The target is a polymer-forming cytoskeletal protein from Spirochaetota.

Target sequence: MAKYKEKEPERDITVLGEKTRFEGFLKFSEELHIAGTFNGTIDALGALVIKKGASCSADYVTAASIVVDGQVSGDMTAGDRIEIRSGGSVRGNLTTSRLKIADGVSFEGQVEMIRPNADIDLFSSRPDMLKDQLRLNPDQ

Starting minibinder: QRKNYVEVKGRFFIEIDVNGKSDVVEGYMPATSKNPGPFTYDLSNVKDPEIREEAKKAFDELYKQFFQ

Co-folded model of the target and the binder:
Amino acid sequence: MAKYKEKEPERDITVLGEKTRFEGFLKFSEELHIAGTFNGTIDALGALVIKKGASCSADYVTAASIVVDGQVSGDMTAGDRIEIRSGGSVRGNLTTSRLKIADGVSFEGQVEMIRPNADIDLFSSRPDMLKDQLRLNPDQ
Amino acid sequence: QRKNYVEVKGRFFIEIDVNGKSDVVEGYMPATSKNPGPFTYDLSNVKDPEIREEAKKAFDELYKQFFQ
Repeated sequence: MAKYKEKEPERDITVLGEKTRFEGFLKFSEELHIAGTFNGTIDALGALVIKKGASCSADYVTAASIVVDGQVSGDMTAGDRIEIRSGGSVRGNLTTSRLKIADGVSFEGQVEMIRPNADIDLFSSRPDMLKDQLRLNPDQ
Repeated sequence: QRKNYVEVKGRFFIEIDVNGKSDVVEGYMPATSKNPGPFTYDLSNVKDPEIREEAKKAFDELYKQFFQ
């Protein structure tokens, strides 16, 4: 019997295969790769990868980080980062602390940047820094 | 000892291709890592025995990915 889930060198990565379509709700604490078709909602605490050829249509997607090589329609929130790689396509609003969009990406939607700012006031918070942070979130 | 917490509430549609034949099979999984429920699927409408056997394997493997 295979013990592939015991502390092997391979990561705890769940793959939704390219011949699989899922409709519903998925929640993961580690890493999920979508190579097929997803319709619904993703609530992940770890990493989400939308592979080339994959299609994700969701009301919302939440993860720590999101990498898009395929197609996504819907809103995505990633506390750490969102990266849309060459060939990727996104329609929807993005919320993240760091955004990277490659050349040749099709993106349509609004972007909201997340900023940690709680511990700055005690030492050297400046009005200029706060204004720059607000300018990165013009629609908030 | 699985570190990944998983919660699934949804339907899976899997394309099965065997010897130039193909079909799409459906299953439903309402389960979590702490309370793994049944993976339910009905293959009674799948008449080809090769497709039916491969579909069982595909659903078993999918369940292992989420919960084993």

All structures and binding outcomes here are computed predictions rather than measurements.

What does F13L/Q65M do to the starting binder? The variant ranks lower. On the binder's first strand, L13 still touches target R21 but loses phenylalanine's contact with E23. On the helix, M65 lies against target T14 and V15 but gives up glutamine's hydrogen bond to the V15 backbone. Either loss could matter, and the start remains the current lead.

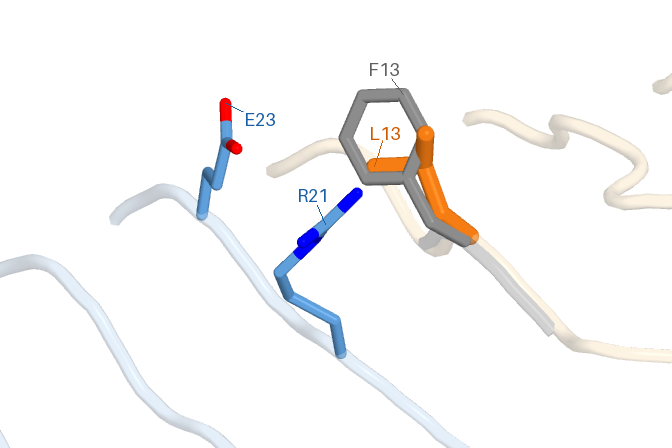
F13L beside target R21 and E23, with the old side chain gray, the new one orange and target residues blue. Here and below, any dashes link polar atoms that lie close in one sampled model; the description keeps to bonds found in a majority of the models.

What about alanine, in F13A/Q65M? This ranks far below the current lead. A13 keeps its backbone hydrogen bond with target R21, but the packing against R21 and E23 is gone. Since both variants share M65, the steeper fall suggests that side-chain bulk at position 13 matters.

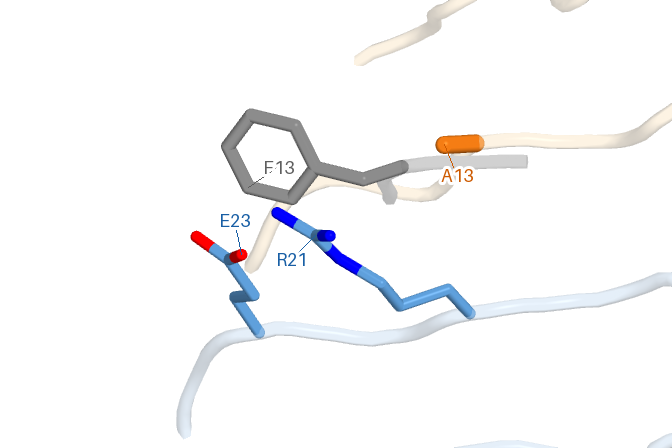
F13A beside target R21 and E23.

How does V6T/F13Y fare? It ranks about level. Tyrosine preserves the ring's contacts with target R21 and E23, while the more polar T6 only grazes target K27 and F28, where valine rested against F28.

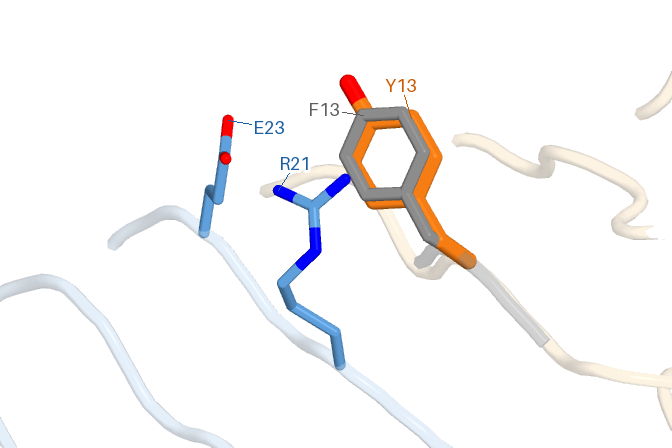
F13Y with target R21 and E23.

What follows from F12D/I14L? The predicted effect is strongly negative, and the binder cannot be placed reliably. In the current lead, F12 nestles against target L16 and F22, whereas I14 hardly reaches K19 and T20. A charge on that hydrophobic patch is the likelier cause, though neither mutation is tested alone.

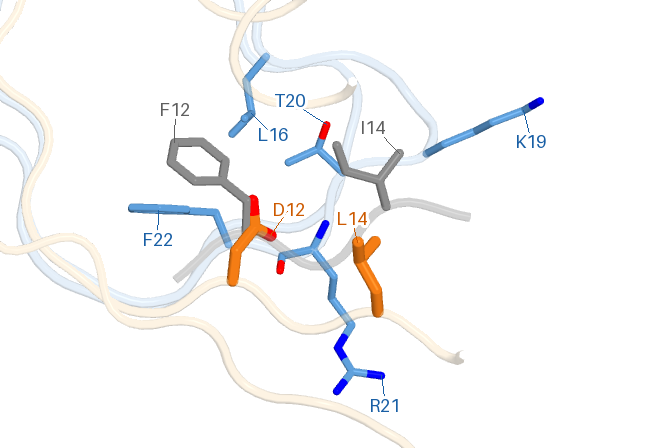
F12D/I14L near target L16, K19, T20, R21 and F22.

Where does K3L/K9R land? Its rank is essentially unchanged. Binder position 3 only brushes the target with either residue. Position 9 pairs with target F25 through the backbone, a bond that arginine makes just as lysine does.

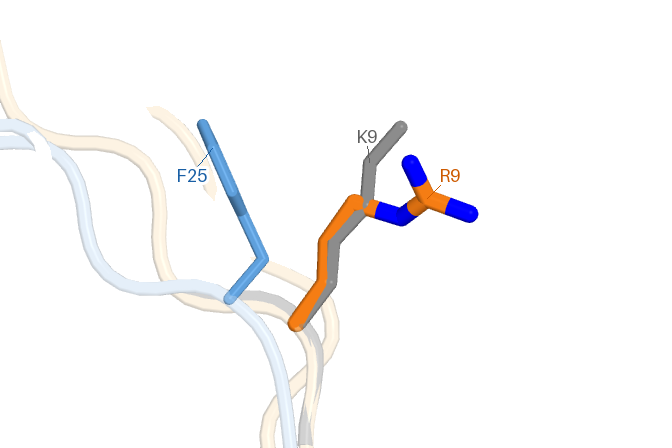
K9R opposite target F25.

What happens with V8K/F12H? It underperforms heavily in silico, with no dependable binding arrangement. Binder V8 normally covers target F22 and L26, next to the patch under F12. Making both side chains polar probably leaves this greasy surface without a suitable partner.

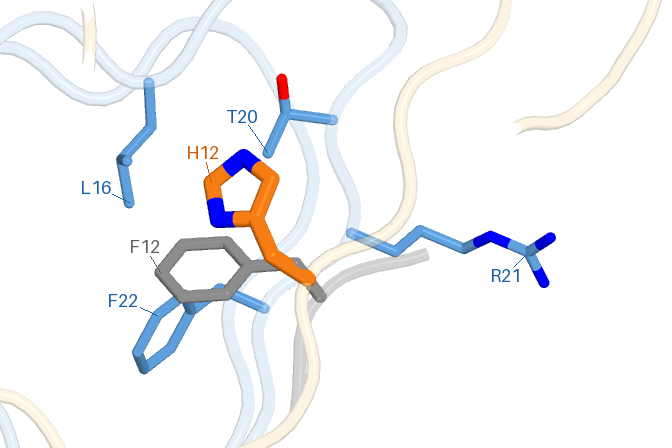
F12H near target L16, T20, R21 and F22.

How does K3Q/Y5I compare? It ranks higher and becomes the current lead. Q3 stays at the fringe. Y5 lay against target K27 and hydrogen-bonded to S29, whereas I5 meets T14. Binder N4 loses a hydrogen bond to target S29 but gains bonds to T14 and the D12 backbone. The benefit may come from this whole segment settling differently.

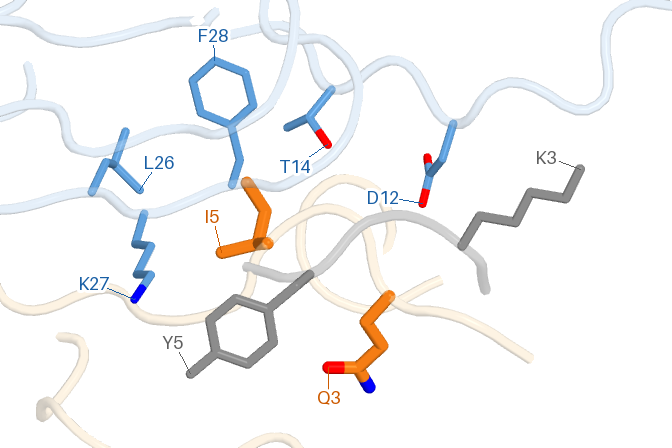
K3Q/Y5I near target D12, T14, L26, K27 and F28, with the old binder laid onto the new pose.

What does F13Y/I14L bring? The predicted effect is neutral, so the current lead stays. Y13 spans target R21 and E23 as phenylalanine does, and L14 takes over isoleucine's contact with target T20. Both swaps conserve the local chemistry.

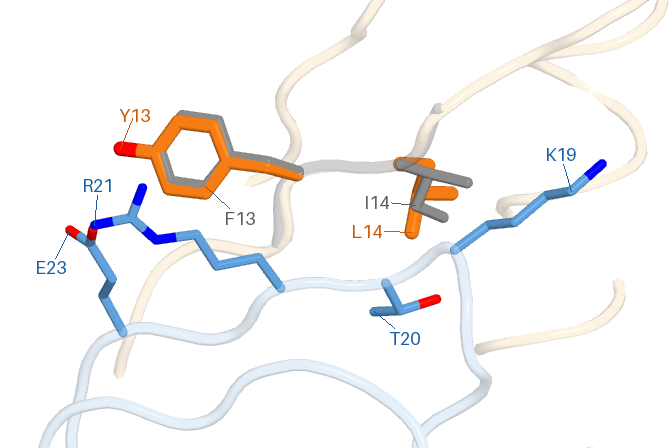
F13Y/I14L along target K19, T20, R21 and E23.

And V6I/P30A? This variant outperforms the current lead in silico and replaces it. The larger I6 keeps valine's backbone bond with target K27 and its packing against K27 and F28, and also reaches S29. Binder position 30, on the second strand, has no lasting target contact either way. The extra packing may help, but so might an effect of A30 on the binder's fold.

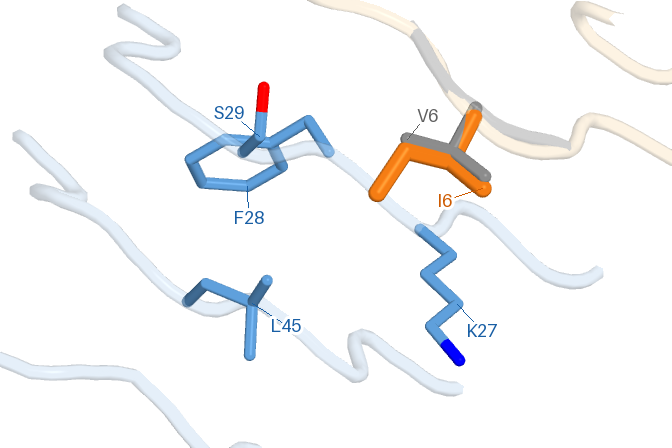
V6I among target K27, F28, S29 and L45.

What comes of N4D/F12Y/F13V? It ranks far lower. D4 loses asparagine's hydrogen bonds with target D12 and puts a negative charge beside the acidic D12 and E30. Y12 keeps target L16 and F22 and adds T20, but brings a hydroxyl to a hydrophobic site. V13 loses target E23, as leucine and alanine did. Any of these could contribute.

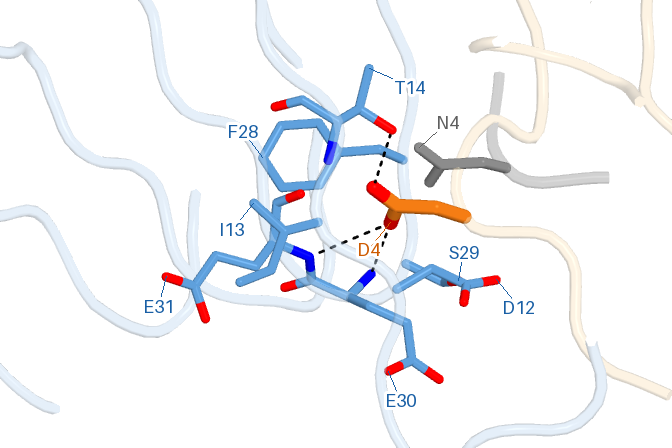
N4D among target D12, I13, T14, F28, S29, E30 and E31.

How does K9L/F13Y/F66W perform? It roughly ties with the current lead. L9 keeps the backbone bond to target F25, and Y13 keeps target R21 and E23. On the helix, F66 touches target T14, while the broader W66 also reaches L16 and L26, with no evident net gain.

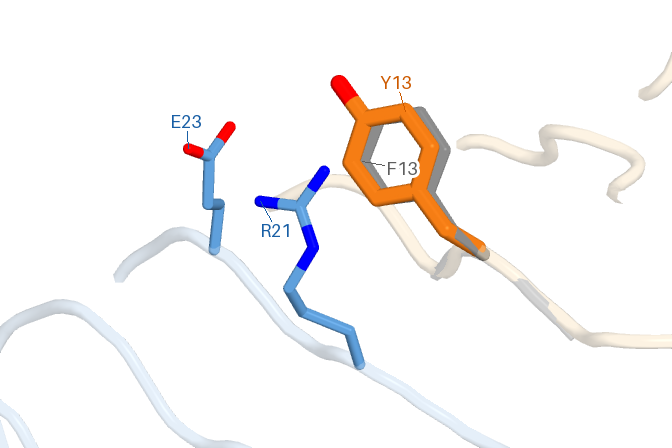
F13Y against target R21 and E23.

What if the pair is Q65T/F66W? The ranking barely moves, and neither mutation is kept. W66 again extends to target L16 and L26, while the shorter T65 gives up glutamine's faint contact with target T14 and V15. This end of the helix seems to tolerate some variation.

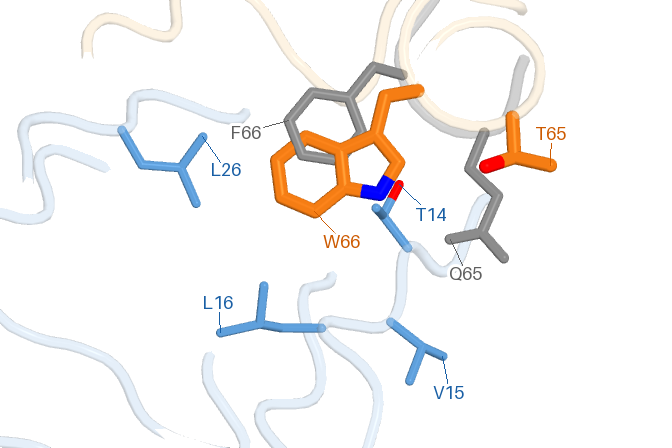
Q65T/F66W near target T14, V15, L16 and L26.

What is the effect of E15K/L62F? It is predicted to be sharply negative. K15 retains the backbone bond with target K19, and F62 reaches target L16 and T20, where leucine had no stable contact. These contacts do not explain the drop. Repulsion between the lysines is possible, as is crowding by the new ring.

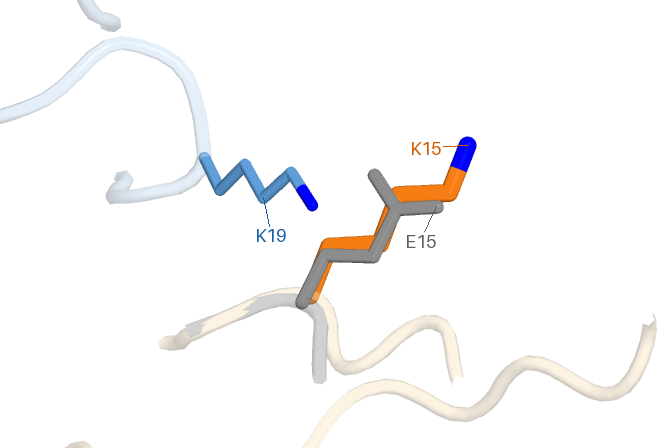
E15K opposite target K19.

Where does E7F/F13Y/A31G stand? It ranks higher and is carried forward as the current lead. F7 keeps glutamate's contact with target F25 and backbone bond with K27, and now also leans on K27. An aromatic ring plausibly suits that phenyl group and lysine's hydrocarbon stem. Y13 preserves the old contacts, and position 31 stays off the interface. Since earlier variants with Y13 ranked level, F7 is an attractive explanation, but it is not isolated.

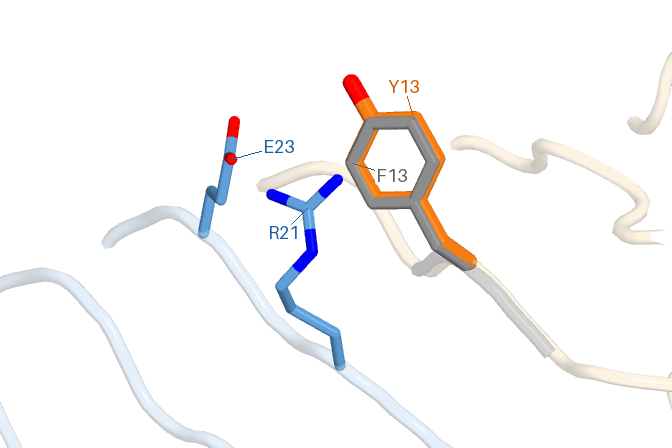
F13Y alongside target R21 and E23.

What does N4M/E15R do? It underperforms by a wide margin in silico, and no trustworthy complex emerges. Methionine lacks the amide with which N4 bonds to target T14 and the backbone of S29, E30 and E31. R15 again places a positive charge near target K19. Either change could be responsible.

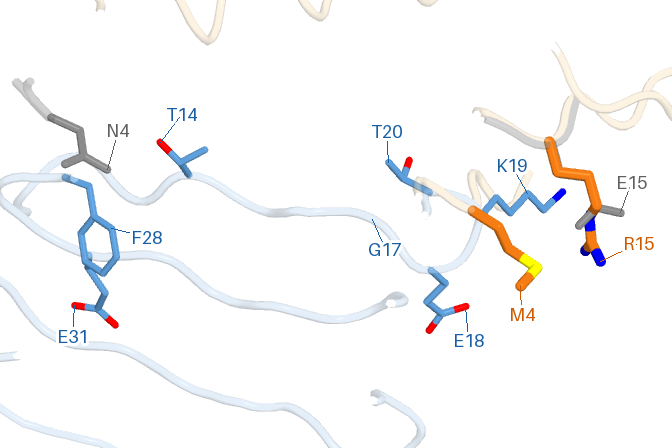
N4M/E15R laid onto the earlier design's pose, near target T14, G17, E18, K19, T20, F28 and E31.

How about I6T/F7V/F12M? It ranks much lower than the current lead. T6 trades isoleucine's packing, now against target T14, for hydrogen bonds with K27. V7 still touches target F25 and K27, though with a smaller side chain. M12 holds target F22 but loses L16. Thinner hydrophobic cover along the strand is a reasonable inference.

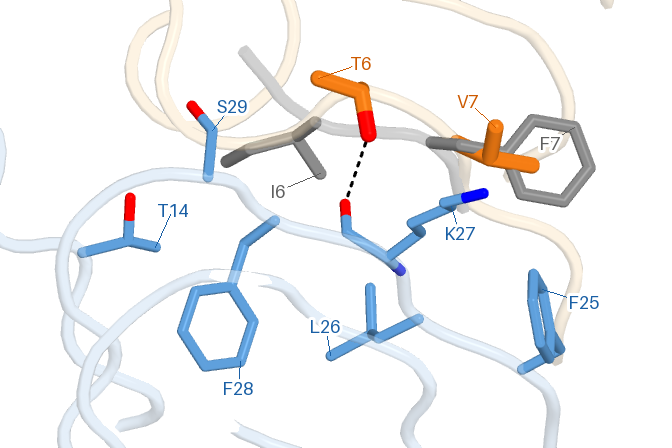
I6T/F7V near target T14, F25, L26, K27, F28 and S29.

The best design overall carries K3Q/Y5I/V6I/E7F/F13Y/P30A/A31G. It ranks far higher than the start, and its interface is predicted with confidence.

Final sequence: QRQNIIFVKGRFYIEIDVNGKSDVVEGYMAGTSKNPGPFTYDLSNVKDPEIREEAKKAFDELYKQFFQ

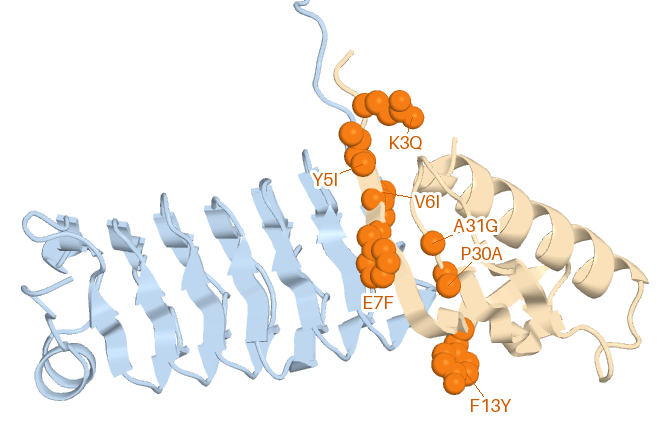
The final complex, with the target pale blue, the binder pale orange and side chains that differ from the start as orange spheres.

So what does this target want? The predictions favor a binder strand that pairs, backbone to backbone, with target K19, R21, E23, F25, K27 and S29. On that strand they favor hydrophobic V8 and F12 over target L16, F22 and L26, and an aromatic ring at position 13, either phenylalanine or tyrosine, across target R21 and E23. Isoleucines at binder positions 5 and 6 and phenylalanine at 7 accompany the gains, although each arrives with other mutations.

At the strand's ends, the favored design keeps the amide of N4 for hydrogen bonding and acidic E15 and D17 near target K19, with D17 forming a salt bridge. Binder positions 3 and 9 appear permissive, and 66 accepts phenylalanine or tryptophan. Judging from combined mutations, the things to avoid are charged or polar residues at 8 and 12, loss of the ring at 13, replacement of N4, and a positive charge at 15.